User: The target is a DUF3471 domain-containing protein from Deinococcus.

Target sequence: MSTLRLFRTALLSALCAGSALALTPSLTVQQVAQAAQEGDAMFHKNGAYVWGSYLLKTYTEDIRLRVDSPEVDGIALGTPYERLRYASFLASFQDMALTPAQSVQLAGTLKNKLTFLVYTHSPRGVGEEEEQWQQAYHSGDVKPSANREHSYLDAYKAATLTVGGRTLQAQPQIDGPYRDQFTLPTGGADFRFLGVVQYTFDLTGLPAKGTATLRFSDSEGNRFSQTARLDQLK

Starting nanobody sequence: QVQLVESGGGLVQAGGSLRLSCAASGFILGSAIMAWFRRAPGKEREFVAAITGNGDNTFYTDSVKGRFTISRDHAKNTVSLQMNSLRPEDTAVYYCATVGALTGAIYWGQGTRVTVSA

All structures and effects on binding here come from computational prediction, not measurement.

The first design makes I106N in the nanobody's CDR3, where isoleucine rests against the target's F43, G47, F89 and F93. What is the expected affinity change?

Advisor: A large predicted decrease, so the starting sequence remains the baseline. The variant cannot be placed reliably on the target, leaving its contacts unknown. A polar amide is probably a poor substitute for a hydrocarbon side chain among these phenylalanine rings.

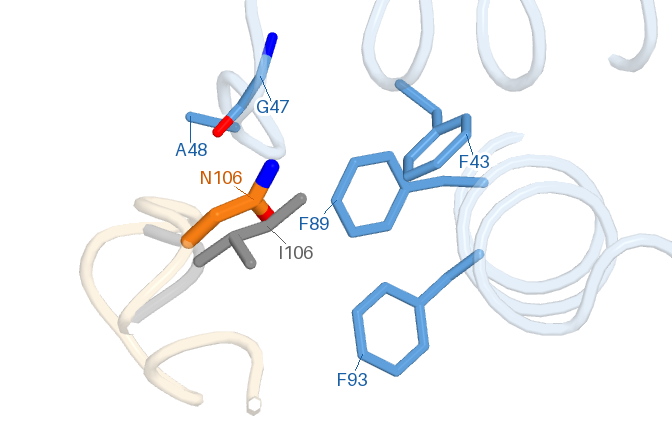
I106N laid onto the earlier design's pose, with the old side chain gray, the new one orange, and target F43, G47, F89 and F93 blue. Dashes in these pictures mark polar contacts in a single prediction; only those that persist from model to model count as bonds in the text.

User: In CDR1, the backbone of F27 hydrogen-bonds to target D180. Is the F27W design expected to bind worse?

Advisor: No, it is predicted to bind about equally, and the baseline keeps F27. W27 retains the bond and also leans against D180, to no evident benefit. A backbone bond plausibly works with either aromatic side chain.

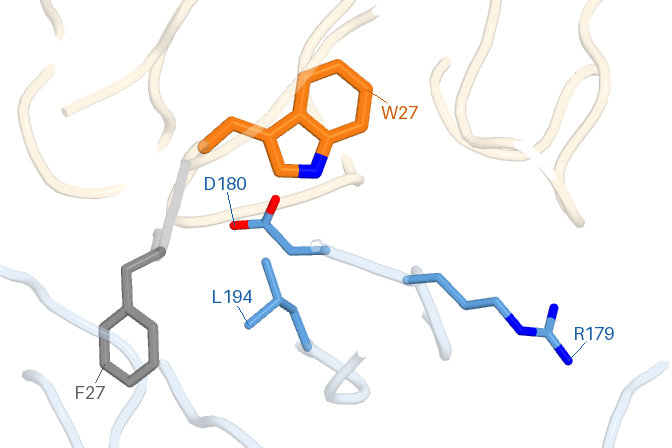
F27W near target R179, D180 and L194, with the old binder laid onto the new pose.

User: A97 in CDR3 sits against F93 on a target helix. Is A97L deleterious to binding?

Advisor: Yes, it is predicted to be severely deleterious and is dropped. No dependable bound arrangement emerges. Binder I33, A35, F37, V99 and I106 already surround target F93, so there may be room for a methyl group but not for leucine.

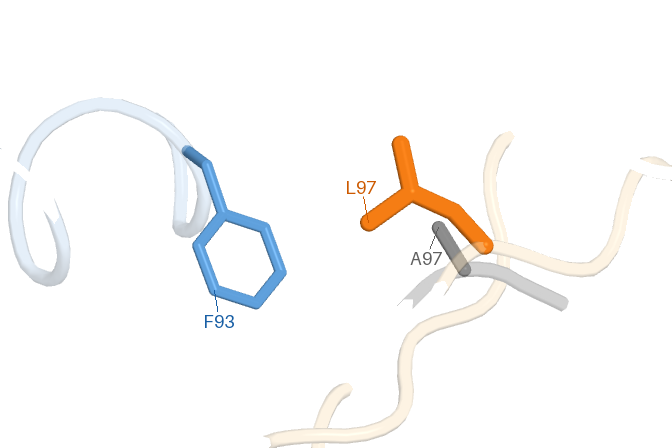
A97L beside target F93.

User: G104 in CDR3 forms a backbone-to-backbone hydrogen bond with Y49 in a target loop. Is the G104S design predicted to be the better binder?

Advisor: No, predicted far worse, so glycine stays. The complex is too uncertain to read contacts from. Glycine permits backbone angles that other residues disfavor, and CDR3 may need that freedom here.

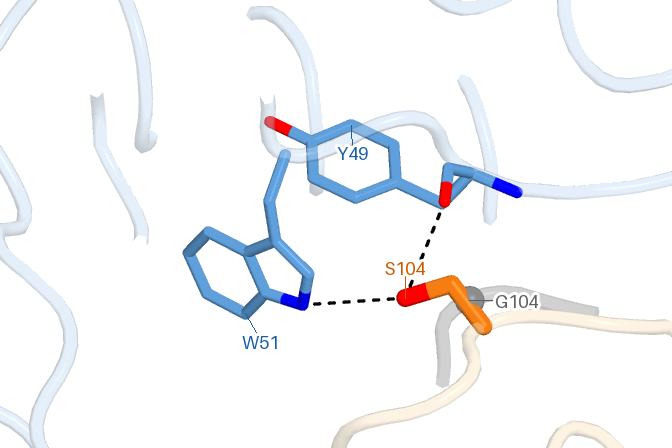
G104S beside target Y49 and W51.

User: F59 in CDR2 lies against target Q94 and M96. Tell me if F59K compromises binding.

Advisor: It doesn't; it strengthens predicted binding, and F59K enters the baseline. K59 keeps the contact with M96. Lysine may suit this spot by offering a hydrocarbon stem while its charged tip stays in water. Target D95 is nearby, but no salt bridge appears.

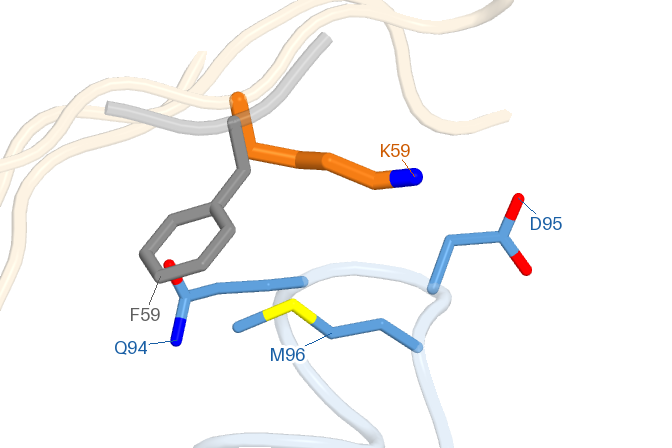
F59K with target Q94, D95 and M96.

User: Take G53W in CDR2 with G104S and A105K in CDR3. G53 grazes target Y178, G104 bonds to Y49, and A105 just reaches A48. How does this design compare with the baseline in affinity?

Advisor: It is predicted to fall far short, and none of the edits is kept. W53 settles against Y178 and K105 against A48, while S104 keeps its backbone bond, presses on Y49 and hydrogen-bonds to target W51. These added contacts do not explain the loss. G104S is a suspect because it is harmful alone, though the others may contribute.

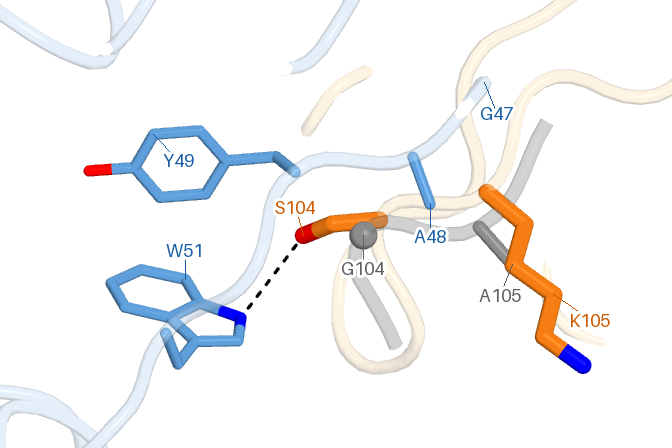
G104S and A105K with target G47, A48, Y49 and W51.

User: Now G53W and G104S come with D56R in CDR2. The glycines meet target Y178 and Y49 as before, and D56 has no consistent partner. What change in affinity is expected?

Advisor: A large computed decrease, leaving the baseline as it is. W53 and S104 repeat their contacts from the previous design, and R56 finds no lasting partner either. Binder L29 and I33 gain contact with target L194 and L90, respectively. Again the contacts offer no explanation, and G104S could be enough to account for the result.

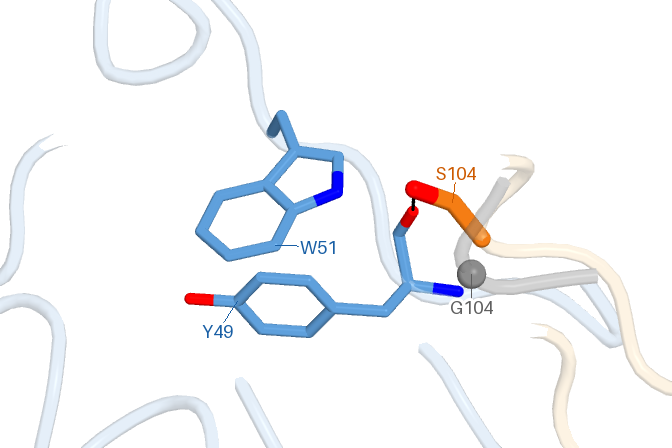
The G104S edit of this design, with target Y49 and W51.

User: In the baseline, L29 in CDR1 only brushes target Y119 and L194. Is the L29G design going to bind worse?

Advisor: No, it is predicted to bind better, so L29G joins F59K in the baseline. G29 makes only glancing contact with target D73, Y119 and V196, while binder L102 now rests on target G74. Removing a bulky side chain that contributes little may let CDR3 seat more closely.

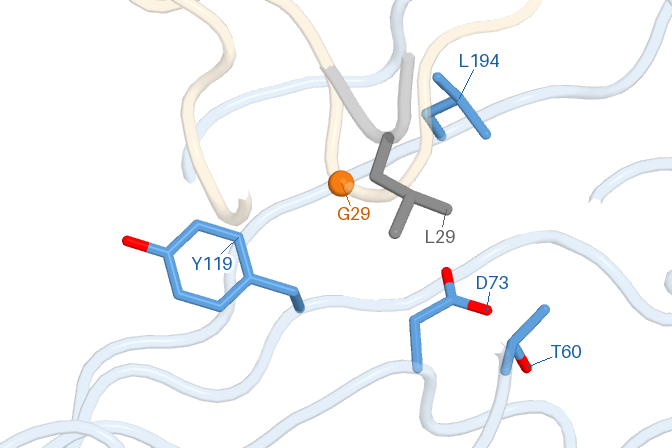
L29G among target T60, D73, Y119 and L194.

User: Another design combines F27D and A35S in CDR1 with G53Y in CDR2. The F27 backbone bonds to target D180, A35 touches F93, and G53 skims Y178. Is the combination deleterious?

Advisor: Yes, strongly so in the prediction, and it is set aside. D27 trades the D180 bond for contact with target R64 and F182 and hydrogen bonds to the backbone of F182 and T183. S35 still touches F93, and Y53 lies on Y178 and bonds to the backbone of target R179.

Elsewhere, binder I106 gains a backbone bond with G47, but binder A50, H74 and V99 lose their respective contacts with Q94, Y178 and L90. This suggests an unfavorable shift in how the nanobody sits, which cannot be assigned to any one edit.

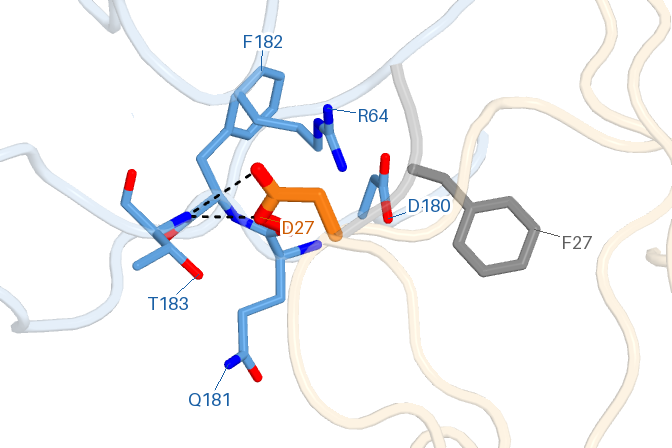
F27D near target R64, D180, F182 and T183, with the old binder laid onto the new pose.

User: Consider the reversion K59F together with V99T and G104S in CDR3. K59 contacts target Q94 and M96 in this baseline, V99 nestles against F89, L90 and F93, and G104 bonds to Y49. Is this predicted to be the better binder?

Advisor: No, predicted much worse, and the baseline holds. There is no trustworthy placement to inspect. Threonine would bring a hydroxyl into a hydrophobic patch, but its effect cannot be separated from adding the harmful G104S and undoing the helpful F59K.

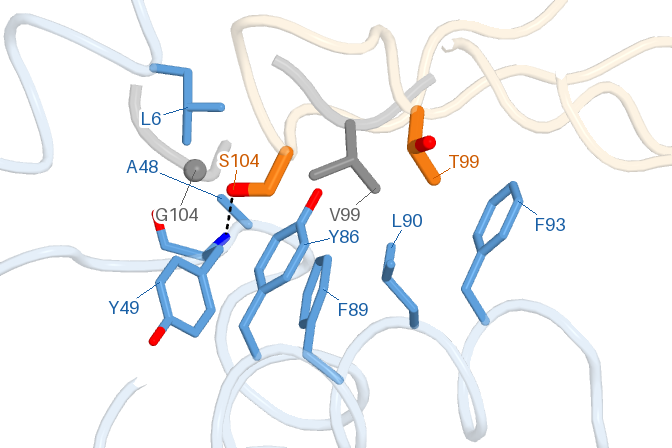
G104S and V99T with target Y49, Y86, F89, L90 and F93.

User: Back in CDR3, I106 fits against target F43, G47, F89 and F93. Tell me whether I106L compromises binding.

Advisor: Yes, predicted binding is compromised, so isoleucine stays. L106 reaches the same residues and adds a backbone bond with G47, but binder S25 loses contact with target Q181, and binder V99 with L90. Since leucine is similarly hydrophobic, the branching of the side chain probably matters too.

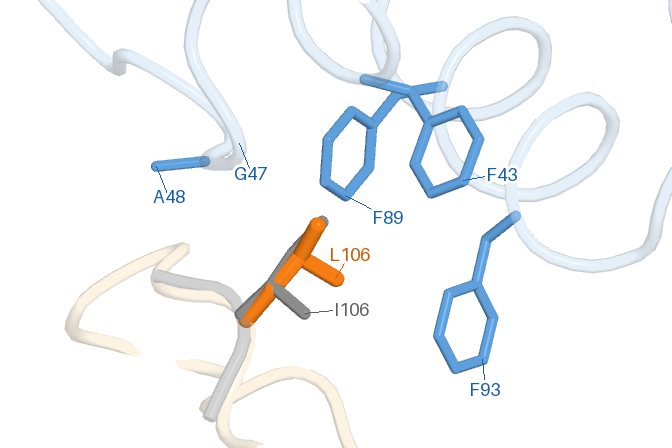
I106L among target F43, G47, F89 and F93.

User: G104Y puts an aromatic ring on the CDR3 position whose backbone pairs with target Y49. How does its affinity compare with the baseline's?

Advisor: Its modelled affinity falls far short, and the edit is discarded. Y104 keeps the backbone bond, contacts target Y49, W51 and Y86, and hydrogen-bonds to Y119. Binder I106 also gains a backbone bond with G47. However, binder S25, A101 and L102 come away from Q181, Y119 and G74, respectively. As with serine, replacing glycine may disturb the loop more than new contacts can repay.

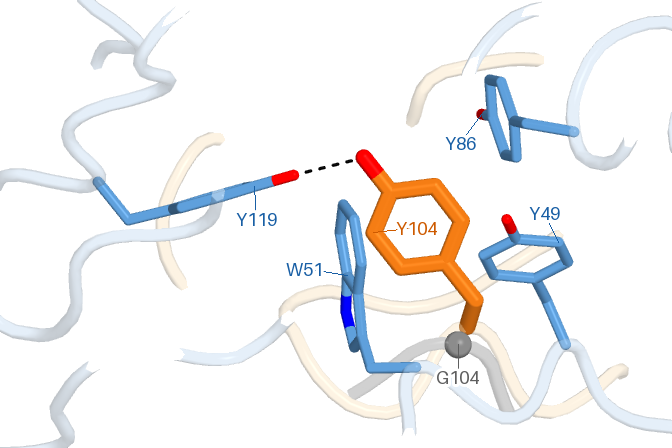
G104Y with target Y49, W51, Y86 and Y119.

User: This design has G26D in CDR1, plus A50S and G53T in CDR2. The G26 backbone bonds to target D180 and Q181, A50 touches Q94, and G53 grazes Y178. What is the expected affinity change?

Advisor: A predicted increase, and all three edits pass into the baseline. D26 preserves those backbone bonds and adds a hydrogen bond to the backbone of target T183. S50 stays against Q94 and now hydrogen-bonds to it, while T53 rests on Y178. These small polar side chains seem to add interactions without displacing existing ones, though their individual shares are unknown.

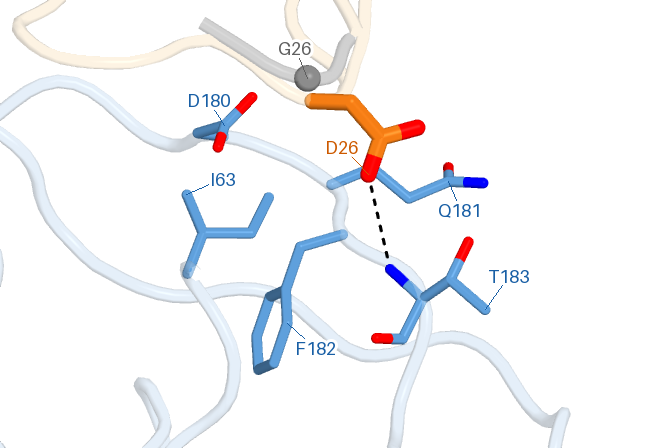
G26D with target I63, D180, Q181, F182 and T183.

User: Take S50L and T53L in CDR2 with I106F in CDR3. S50 bonds to target Q94, T53 meets Y178, and I106 contacts F43, G47, F89 and F93. Is this design going to bind worse?

Advisor: Yes, far worse by prediction, so the baseline is unchanged. No bound position is reliable enough to describe. Leucine cannot make the side-chain bond to Q94, and phenylalanine may crowd the aromatic patch, but any of these enlargements could be responsible.

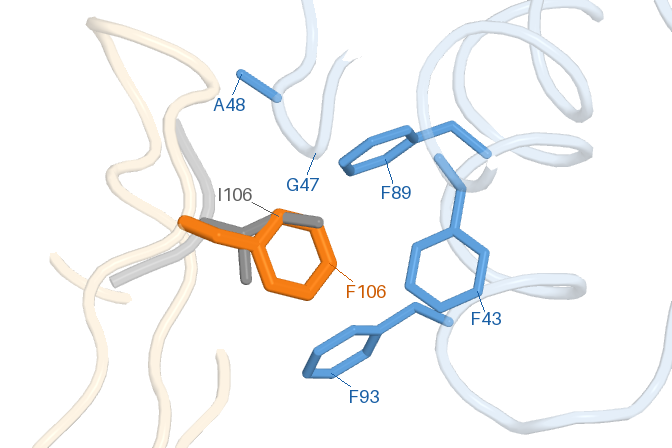
I106F among target F43, G47, F89 and F93.

User: Suppose the CDR2 reversions S50A and K59F accompany G104S. S50 bonds to target Q94, K59 touches Q94 and M96, and G104 pairs with Y49. Are these edits deleterious together?

Advisor: Yes, they are computed to be highly deleterious and are not carried forward. A50 loses the hydrogen bond and scarcely reaches Q94, while F59 touches Q94 but not M96. S104 keeps its backbone bond, lies against target Y49 and W51, and bonds to W51. The thinner CDR2 contacts may compound the cost of losing glycine.

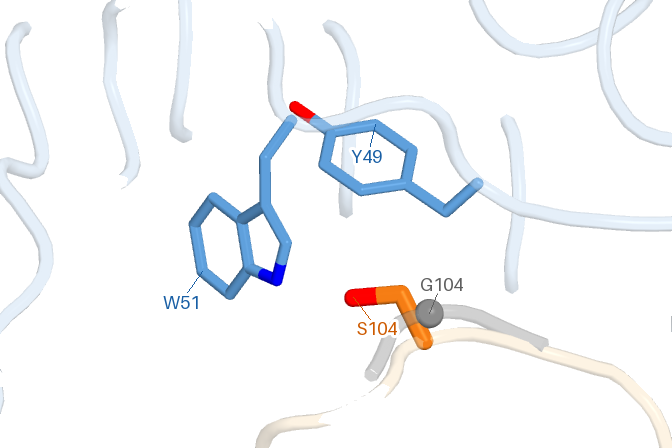
G104S in this combination, next to target Y49 and W51.

User: G29 in CDR1 lightly touches target D73 and Y119. Is the G29R design predicted to be the better binder?

Advisor: No, predicted worse, so G29 stays. R29 lies against D73 without an evident salt bridge. The backbones of binder D26 and F27 lose their bonds to target D180, and binder S25 loses contact with Q181. Glycine is favored over both leucine and arginine, suggesting that bulk here interferes with how the neighboring residues settle.

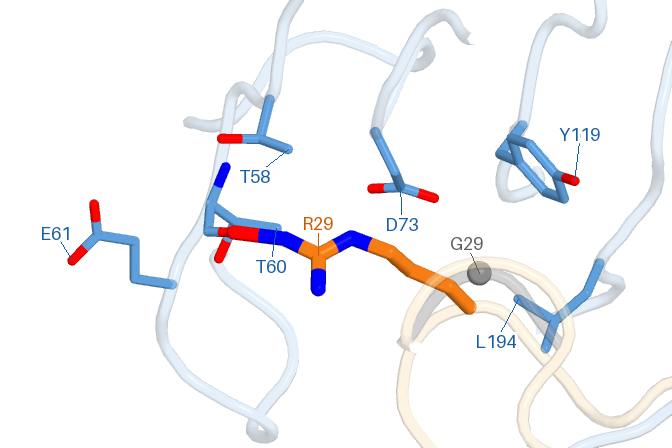
G29R with target E61, D73, Y119 and L194.

User: Which design is best overall, and what does this target want from a binder?

Advisor: The best carries G26D, L29G, A50S, G53T and F59K. It is predicted to bind far better than the starting nanobody, with a confidently modelled interface.

Final sequence: QVQLVESGGGLVQAGGSLRLSCAASDFIGGSAIMAWFRRAPGKEREFVASITTNGDNTKYTDSVKGRFTISRDHAKNTVSLQMNSLRPEDTAVYYCATVGALTGAIYWGQGTRVTVSA

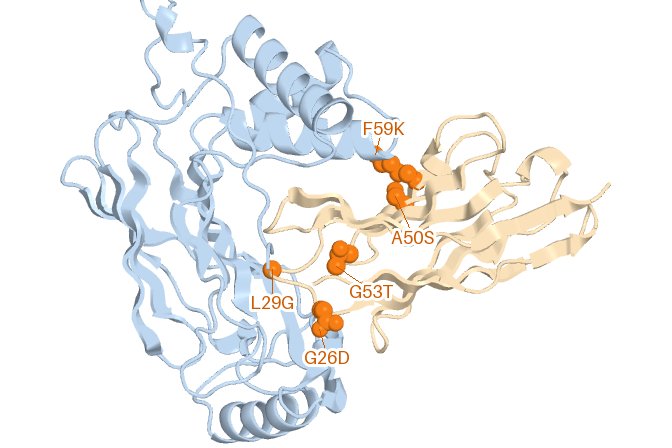
The whole final complex, with the target pale blue, the binder pale orange, and side chains that differ from the start as orange spheres.

The predictions favor a closely fitted hydrophobic surface around target F93 and its helical neighbors, supplied by binder I33, A35, F37, A97, V99 and I106. Position 97 does better small, and isoleucine is preferred at 106 even over leucine. CDR3 also reaches target W51, D73, G74 and Y119 through L102, and the Y49 backbone through position 104, where glycine is strongly favored.

Around that core, the predictions favor backbone bonds from binder 26 and 27 to the target strand at D180 and Q181, with phenylalanine or tryptophan at 27 and glycine at 29. Lysine suits position 59 beside target M96. Small polar side chains at 26, 50 and 53 help as a set, engaging target T183, Q94 and Y178.

They disfavor bulk at binder 29 or 97, a polar or reshaped side chain at 106, and replacing G104, even when the replacement touches more of the target.